Scientist: The residue that stands out in this site is a tyrosine closing the target's last helix, a broad aromatic ring beside a greasy groove. The target is paired amphipathic helix protein SIN3 4-like, from the IRL clade, and the binder is a three-helix miniprotein. Here are the two sequences.
Target: MSGSSSANNVISTDDTLVYLDEIKDAFKDEVEKFNDFIEIMRDFKERRIDVEDVASRVKELFKEHEELLMKFNNYLPDEYKISPQ
Starting binder: EEEESEEEVRRFFERLEEFMRDFLRGGSGDFEDFRRALDERFDEAFERFEDDRDFVLVILLYFAYYLKVYLRARR

Modelled complex:
């Protein structure tokens, strides 16, 4: 029963590679959603959307994958964290 | 071949961690200066891996992560 520590929100490259594999598995039959996720993040990097838009679109994209949605919070500023349904 | 790309991504992020440490320690610039410097480094990575959707997504996720880390450290 060791608690998970959110006190250090350190994300490693390995953590992100694991997350990628989980997303690929979740969307293996929905390749358009994987591409949509890439485009949401690309739009953010290119400043076409802001972080509020990212959170909204990702919440909808991952609505059937709540565990993946919660992991996405590791990449968002704390004030924009997404709540589960 | 995919193993080779994964190693290149890891090395890129190792250099990013050094950049991040030096930027925060140096106390240089504001958020826009940081974001511009980060954009330049990530644009280089995008050109390297642009045909690999998996690593493009990894790179984009880490871009968001480093912005979060900077905002957290700036108090």
């Amino acid at each position: 029963m060791s608690g998970s520590s959110s006190a250090n929100n350190v994300i490693s490259t390995d953590d992100t590679l694991v997350y990628l594999d989980e997303i690929k598995d979740a969307f293996k039959d929905e390749v358009e959603k994987f591409n949509d996720f890439i485009e949401i993040m690309r739009d953010f990097k290119e400043r076409r959307i802001d972080v509020e838009d990212v959170a909204s679109r990702v919440k909808e994209l991952f609505k059937e994958h709540e565990e993946l949605l919660m992991k996405f919070n590791n990449y968002l500023p704390d004030e924009y964290k997404i709540s589960p349904q | 071949e995919e193993e080779e790309s994964e190693e290149e991504v890891r090395r890129f992020f190792e250099r990013l961690e050094e950049f991040m440490r030096d930027f925060l320690r140096g106390g240089s610039g504001d958020f826009e200066d940081f974001r511009r410097a980060l954009d330049e480094r990530f644009d280089e990575a995008f050109e390297r891996f642009e045909d690999d959707r998996d690593f493009v997504l990894v790179i984009l996720l880490y871009f968001a992560y480093y912005l979060k880390v900077y905002l957290r450290a700036r108090r």
That tyrosine is Tyr75. What does the binder set against it?

Colleague: Helix 3 does most of the work. The binder's Leu61 and Tyr65 both pack on Tyr75, and Leu57 and Leu60 fill the groove further along. Charged residues ring the edge. Everything we say about binding, shapes included, comes from a structure prediction model, not from a laboratory test. The mutations are all in the binder, and the starting design is the first incumbent.

Scientist: First, p.Asp39Trp, p.Leu61Trp and p.Tyr65Met. Asp39 pairs with the target's Lys45. Leu61 packs on Thr16, Tyr19, Phe72 and Tyr75, while Tyr65 packs on Ile11 and Tyr75 and hydrogen-bonds to Ile11's backbone. Is the mutant worth pursuing for binding?

Colleague: No, it is predicted to bind far worse, and the incumbent stays. The model finds no reliable placement, so there are no new contacts to read. Losing the charge opposite Lys45 may contribute, but the three mutations can't be separated.

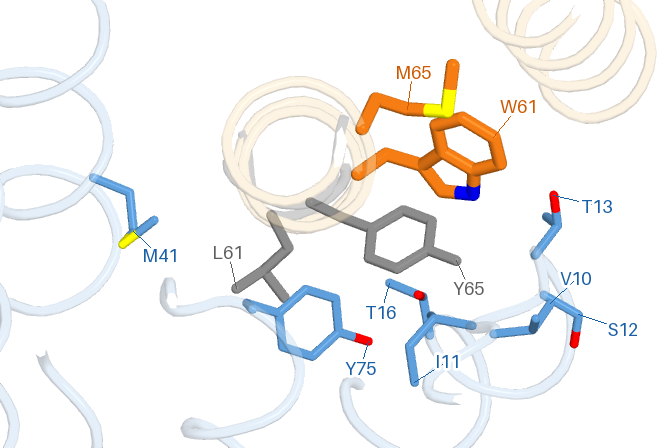
Close-up of p.Leu61Trp and p.Tyr65Met, laid onto the earlier design's pose, near the target's Ile11, Thr16 and Tyr75; old side chains are gray, new ones orange and target residues blue. The close-ups each come from a single predicted structure, whose polar contacts are dashed; only those that persist from model to model count as bonds in the text.

Scientist: Next, p.Arg53Leu, p.Leu57Phe and p.Tyr65Asp. Arg53 hydrogen-bonds to the target's Asn35 and packs on Ile38; Leu57 packs on Phe34, Phe37 and Ile38; Tyr65 is as before. Should these go into the affinity-maturation round?

Colleague: No; they seem to undermine binding badly, by prediction. The incumbent stays, and again the docked position is unresolved. An aspartate at 65 would put a charge where an aromatic ring packs, which is a plausible cost.

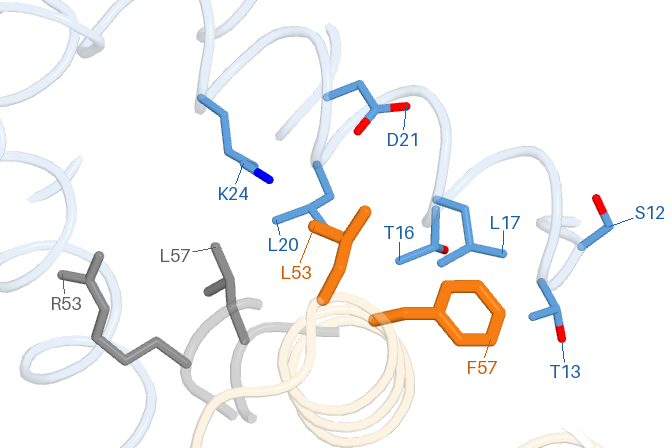
Close-up of p.Leu57Phe and p.Arg53Leu, laid onto the earlier design's pose, with the target's Thr16, Leu17, Leu20 and Lys24.

Scientist: What is the impact of p.Phe55Glu, p.Leu61Val and p.Tyr65Phe on binding strength? Phe55 only grazes the target's Leu17; Leu61 and Tyr65 have the contacts you know.

Colleague: Predicted binding strength decreases sharply, so the incumbent holds. No trustworthy pose emerges. Phe65 lacks the hydroxyl that Tyr65 has, and Val61 is smaller than leucine; either might matter, as might the new charge at 55.

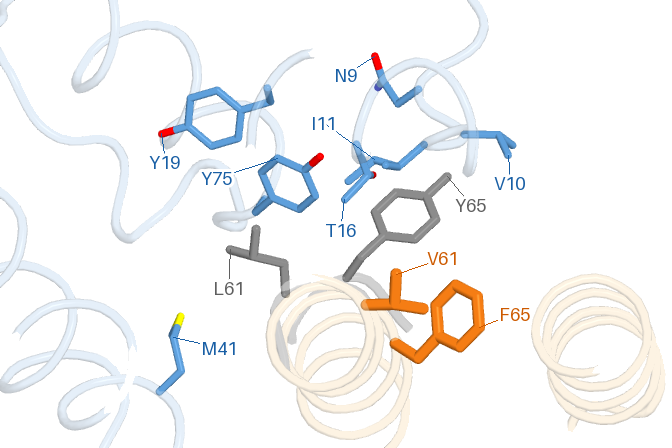
Close-up of p.Leu61Val and p.Tyr65Phe with the target's Ile11, Thr16, Tyr19 and Tyr75.

Scientist: Judge p.Gly27Lys, p.Phe63Tyr and p.Val69Ala: does binding drop? Gly27, in a loop, and Val69, in helix 3, have no steady target contact. Phe63 packs on the target's Phe44 and Lys45.

Colleague: Yes, it drops a long way in the prediction, and the incumbent is kept. The model can't settle the complex, and the old contacts don't explain why, since two of the three sites hardly meet the target.

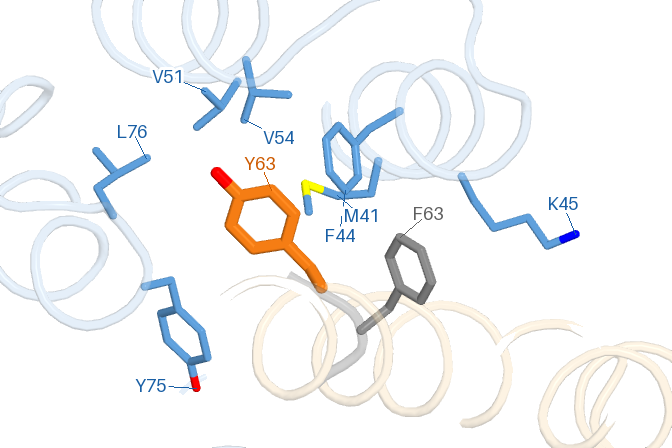
Close-up of p.Phe63Tyr with the target's Phe44, Lys45 and Tyr75.

Scientist: Is p.Asp39Asn with p.Leu61Thr and p.Leu71Tyr worth pursuing? Asp39 pairs with the target's Lys45, Leu61 sits in its greasy pocket, and Leu71 brushes Pro77.

Colleague: No, the mutant is predicted to bind far worse. The incumbent stays, with no dependable pose to inspect. Asparagine has no charge for Lys45, and threonine is more polar than leucine; both are possible reasons.

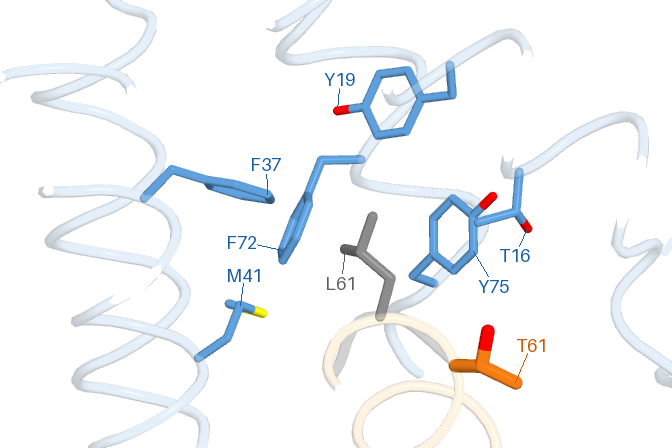
Close-up of p.Leu61Thr with the target's Thr16, Tyr19, Phe37, Phe72 and Tyr75.

Scientist: Should p.Tyr62Arg and p.Phe63Tyr go into the next round? Tyr62 hydrogen-bonds to the backbone of the target's Ile11 and Thr13 and packs on Ser12, Thr13 and Thr16. Phe63 lies on Phe44 and Lys45.

Colleague: Yes; together they seem to boost binding, a plain predicted gain, and this mutant becomes the incumbent. Arg62 hydrogen-bonds to the backbone of Ile11 and Ser12 and to Thr16, while Tyr63 keeps both old contacts. Asp39 also gains a salt bridge with the target's Arg47. A long, polar arginine probably suits this polar stretch, though the pair was not split.

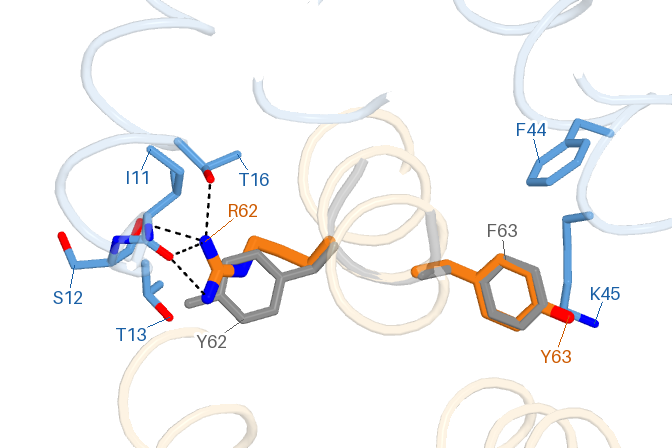
Close-up of p.Tyr62Arg and p.Phe63Tyr with the target's Ile11, Ser12, Thr16, Phe44 and Lys45.

Scientist: What do p.Arg53Ile, p.Val56Trp and p.Arg72Ser do to binding strength? Arg53 touches the target's Asn35 and Ile38, and Val56 grazes Ile38 and Arg42. Arg72 pairs with Asp78 and hydrogen-bonds to the backbone of Asn8.

Colleague: It decreases, by prediction, so the incumbent stays. Ile53 keeps Ile38, and Trp56 packs on Arg42 and Lys45, but Ser72 touches nothing steadily. Asp43 also loses its salt bridge with Lys45. The missing charge opposite Asp78 is a likely part of the cost.

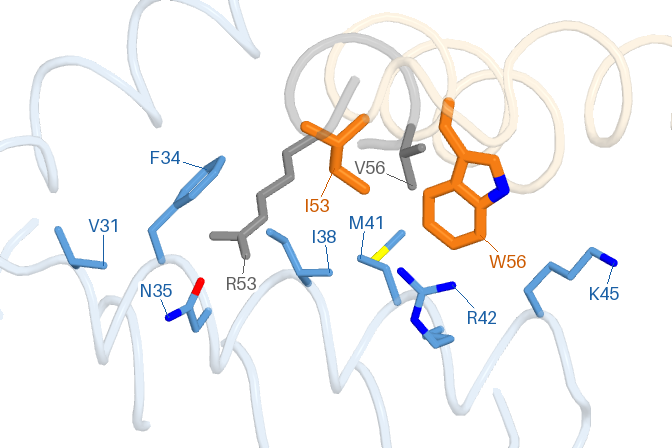
Close-up of p.Arg53Ile and p.Val56Trp with the target's Asn35, Ile38, Arg42 and Lys45.

Scientist: Judge p.Asp54Glu, p.Leu61Tyr and p.Tyr65Phe: does binding drop? Asp54 pairs with the target's Lys24 and packs on Leu20. Leu61 now reaches Phe37 too, and Tyr65 is unchanged.

Colleague: Yes, far down in the prediction; the incumbent remains. The pose is too uncertain to read. Glutamate keeps the charge at 54, so I would sooner suspect the bulkier ring at 61 or the hydroxyl lost at 65, without being able to choose.

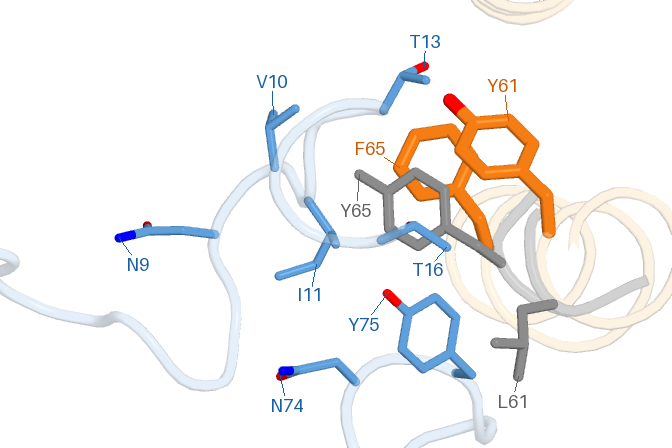
Close-up of p.Leu61Tyr and p.Tyr65Phe, laid onto the earlier design's pose, with the target's Ile11, Thr16 and Tyr75.

Scientist: Is p.Leu57Phe, p.Tyr63Phe and p.Leu67Gln worth pursuing? Leu57 packs on the target's Phe34, Phe37 and Ile38, Tyr63 on Phe44 and Lys45, and Leu67 on Phe44.

Colleague: No, it is predicted to bind far worse, and the incumbent stays. The binder docks differently: Phe57 lands on Thr13, Thr16, Leu17 and Leu20, Phe63 on Phe44, Val51 and Tyr75, and Gln67 on Pro77. Phenylalanine's extra bulk at 57 may help push the binder out of register.

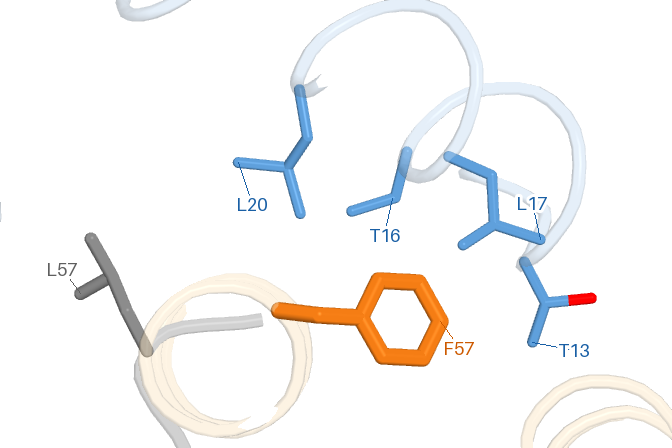
Close-up of p.Leu57Phe, with the old binder laid onto the new pose, and the target's Thr13, Thr16, Leu17 and Leu20.

Scientist: Should p.Leu60Arg and p.Leu61Gln go forward? Leu60 packs on the target's Met41, Arg42 and Lys45, beside Leu61 in its pocket.

Colleague: No; they seem to undermine binding severely, by prediction. The incumbent stays, and no placement is reliable. Arginine would bring a positive charge towards Arg42 and Lys45, and glutamine is polar in a greasy pocket, so both changes look unfavorable.

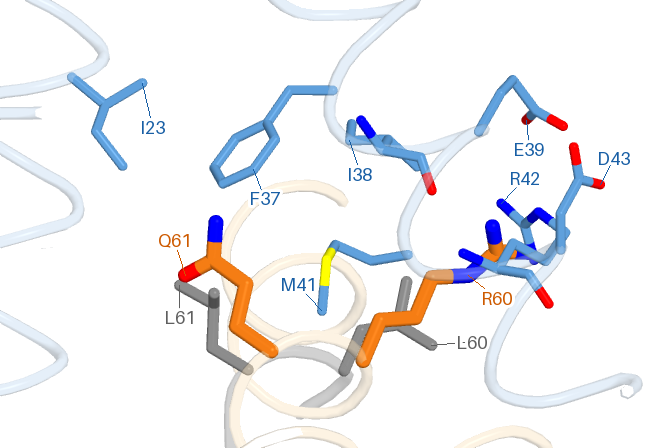
Close-up of p.Leu61Gln and p.Leu60Arg, laid onto the earlier design's pose, with the target's Phe37, Met41 and Arg42.

Scientist: What is the impact of p.Glu6Lys, p.Val9Leu and p.Val56Thr? Glu6, in helix 1, grazes the target's Leu17, Val9 has no steady contact, and Val56 grazes Ile38 and Arg42.

Colleague: Predicted binding strength increases, and by a large step, so this is the new incumbent. Lys6 now packs on Leu17, while Leu9 and Thr56 touch no more than before. Elsewhere, Lys68 gains a salt bridge with the target's Asp78. Trading a negative charge for a positive one near the acidic Asp14 may help, but nothing isolates Lys6.

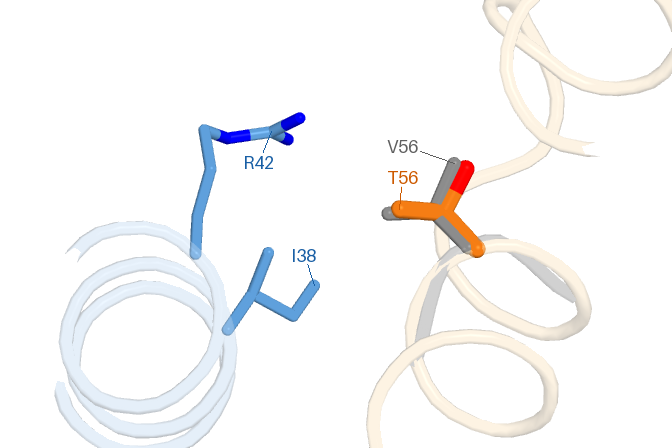
Close-up of p.Val56Thr with the target's Ile38 and Arg42.

Scientist: Judge p.Asp39Asn, p.Leu61Ile and p.Tyr63Gln: does binding drop? Asp39 pairs with the target's Lys45 and Arg47, Leu61 fills its pocket, and Tyr63 packs on Phe44 and Lys45.

Colleague: Yes, it drops heavily in the prediction, and the incumbent stays. Asn39 and Gln63 only graze Lys45, and Ile61 loses Thr16 and Phe72. Weaker charge pairing and a poorer pocket fit are both likely.

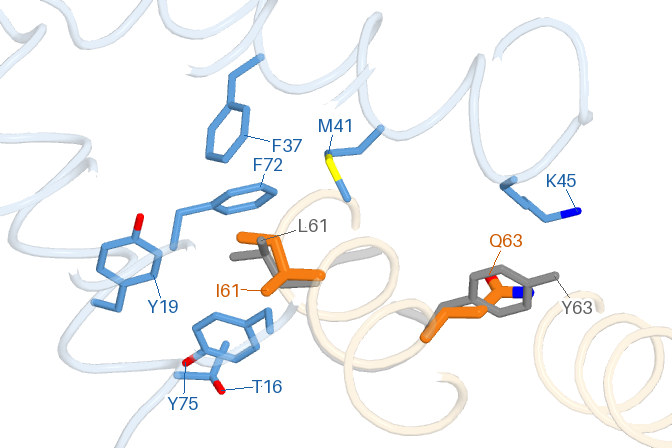
Close-up of p.Leu61Ile and p.Tyr63Gln with the target's Thr16, Phe37, Lys45, Phe72 and Tyr75.

Scientist: Is p.Glu1Ser with p.Ala45Ile and p.Arg53Pro worth pursuing? Glu1 and Ala45 have no steady contact; Arg53 hydrogen-bonds to the target's Asn35 and packs on Ile38.

Colleague: Yes, it is predicted to bind better, and it becomes the incumbent. Yet Pro53 merely grazes Phe34 and Ile38, and the other two still touch nothing steadily. The contacts don't explain the gain. Proline is often tolerated near the start of a helix, where 53 sits, so the benefit may lie within the binder.

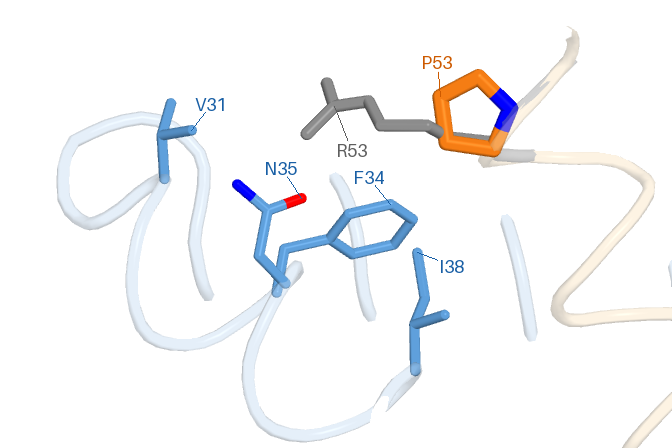
Close-up of p.Arg53Pro with the target's Phe34, Asn35 and Ile38.

Scientist: Should p.Arg10Ala, p.Arg35Met and p.Leu60Asp go forward? Arg10 pairs with the target's Asp14. Arg35 packs on Arg47 and hydrogen-bonds to Phe44's backbone, and Leu60 packs on Met41, Arg42 and Lys45.

Colleague: No; they seem to undermine binding greatly, by prediction, and the incumbent stays. Asp60 keeps its neighbors and even pairs with Arg42, but Ala10 and Met35 are left with glancing contacts. Losing the charge opposite Asp14 probably hurts.

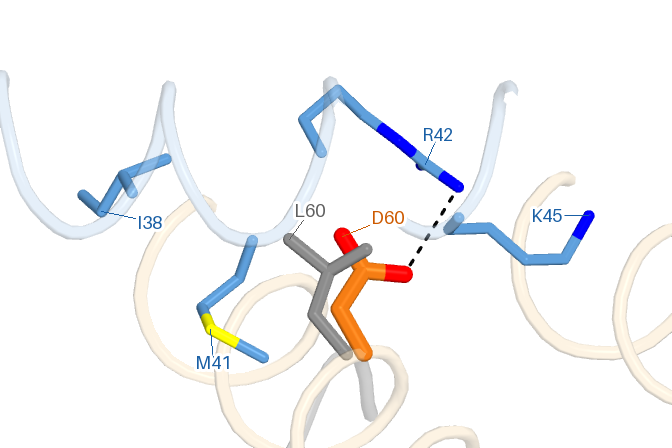
Close-up of p.Leu60Asp with the target's Met41, Arg42 and Lys45.

Scientist: What do p.Phe46Leu and p.Thr56Tyr do? Phe46 packs on the target's Lys45, and Thr56 grazes Ile38 and Arg42.

Colleague: Predicted binding strength is essentially unaffected, so the incumbent stays. Leu46 still packs on Lys45, and Tyr56 now packs on Ile38 and Arg42. That added contact brings no visible benefit, perhaps because this is the edge of the site.

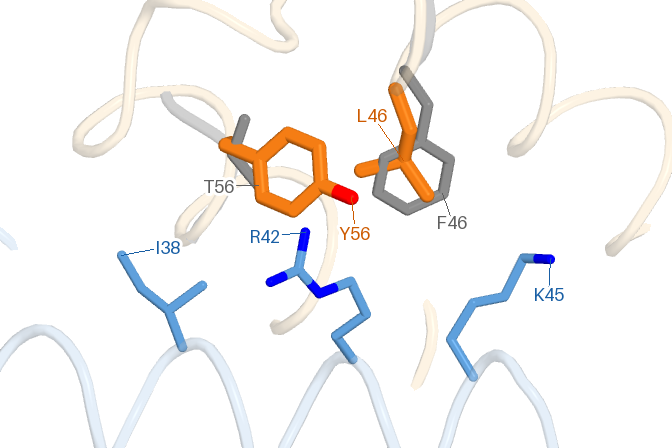
Close-up of p.Thr56Tyr and p.Phe46Leu with the target's Ile38, Arg42 and Lys45.

Scientist: Judge p.Lys6Phe, p.Ala64Glu and p.Arg75Leu: does binding drop? Lys6 packs on the target's Leu17, Ala64 grazes Met41, Phe44 and Tyr75, and Arg75 pairs with Asp78.

Colleague: Yes, steeply in the prediction; the incumbent stays. Phe6 keeps Leu17, Glu64 packs on Met41 and Phe44, and Leu75 has no steady contact. A charge pressed against greasy residues, plus a lost salt bridge, would fit the result.

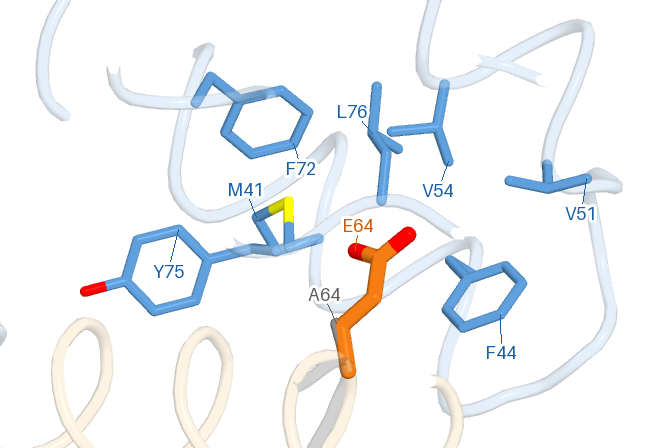
Close-up of p.Ala64Glu with the target's Met41, Phe44 and Tyr75.

Scientist: Is p.Leu60Pro with p.Tyr65Phe worth pursuing? Leu60 packs on the target's Met41, Arg42 and Lys45; Tyr65 packs on Ile11 and Tyr75 and hydrogen-bonds to Ile11's backbone.

Colleague: No, it is predicted to bind far worse, and the incumbent stays. Pro60 keeps only Met41. Phe65 keeps its packing but loses the hydrogen bond. Proline in the middle of a helix tends to disrupt it, which is the likelier culprit.

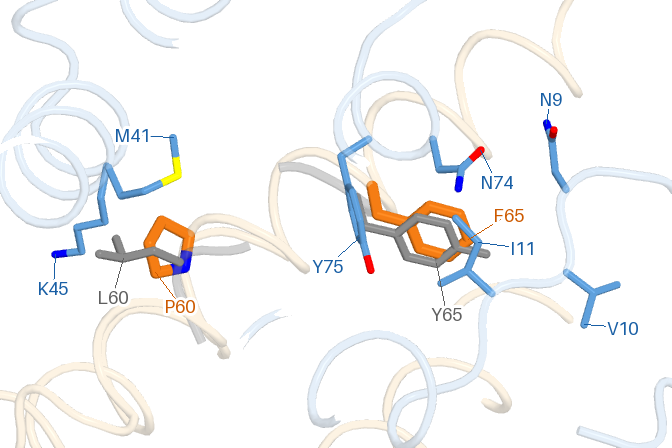
Close-up of p.Tyr65Phe and p.Leu60Pro with the target's Ile11, Met41, Lys45 and Tyr75.

Scientist: Should p.Phe13Met, p.Arg35His and p.Leu61Tyr go forward? Phe13 packs on the target's Thr13, Arg35 touches Phe44's backbone and Arg47, and Leu61 fills its pocket.

Colleague: No; they seem to undermine binding strongly, by prediction, and the incumbent stays. Met13 still packs on Thr13, and His35 hydrogen-bonds to Arg47. Tyr61 keeps every old neighbor and adds Ile23 and Met41, so the contacts don't explain the loss. Tyrosine may simply be too bulky there.

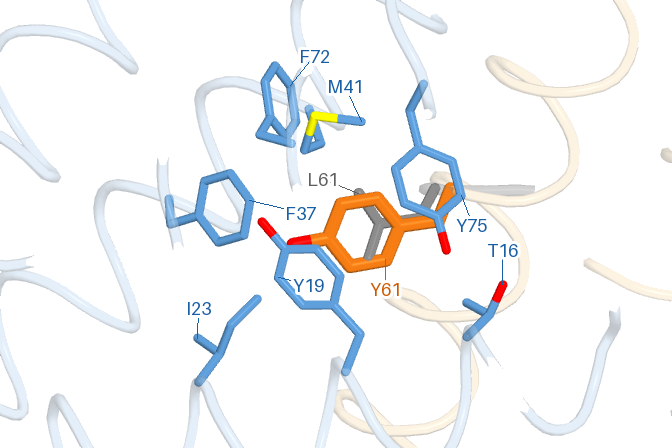
Close-up of p.Leu61Tyr with the target's Thr16, Ile23, Phe37, Met41 and Tyr75.

Scientist: What is the impact of p.Glu17Arg and p.Phe46Leu? Glu17 has no steady contact, and Phe46 packs on the target's Lys45.

Colleague: Predicted binding strength is about the same, so the incumbent stays. Arg17 still touches nothing steadily, and Leu46 packs on Lys45 as phenylalanine did. Either greasy side chain seems to serve at 46.

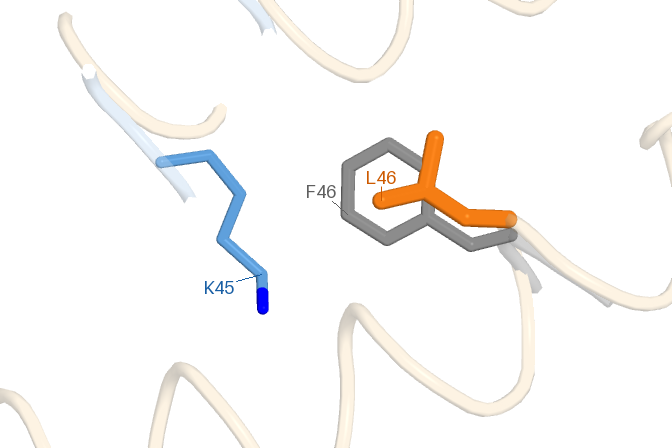
Close-up of p.Phe46Leu with the target's Lys45.

Scientist: So which design stands at the end?

Colleague: The mutant that brought in Ser1, Ile45 and Pro53, on top of Lys6, Leu9, Thr56, Arg62 and Tyr63. It is predicted to bind far better than the starting design.
Final binder: SEEESKEELRRFFERLEEFMRDFLRGGSGDFEDFRRALDERFDEIFERFEDDPDFTLVILLRYAYYLKVYLRARR

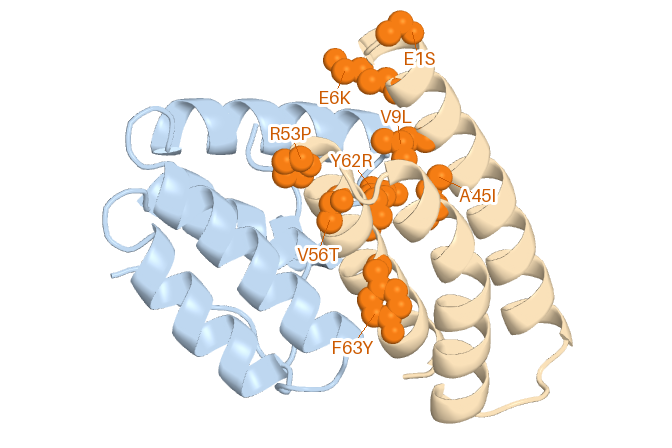
The whole final complex, with the target pale blue, the binder pale orange and the side chains that differ from the start shown as orange spheres.

Scientist: What does this target want from a binder?

Colleague: The predictions favor a greasy helix 3 with charges around it. Leucine looks best at 61: tryptophan, tyrosine, valine, isoleucine, threonine and glutamine all came with large predicted losses, though always alongside other mutations. Keep leucine at 60 too, avoiding charge or proline, and at 57, where phenylalanine fared badly in company. Tyrosine suits 65, with its ring on Tyr75 and its hydrogen bond to Ile11.

Around that core, match charges. Asp39 faces Lys45 and Arg47, and Asp54 faces Lys24. Arg10 faces Asp14, while Lys68, Arg72 and Arg75 gather around Asp78. Arg62 suits the polar stretch from Ile11 to Thr16, and Lys6 can lie on Leu17. Avoid a negative charge at 64, against Met41 and Phe44. Positions 46 and 56 look more forgiving, though tryptophan at 56 came in a losing set. Since most mutations were tried together, treat each of these as a lead to test singly.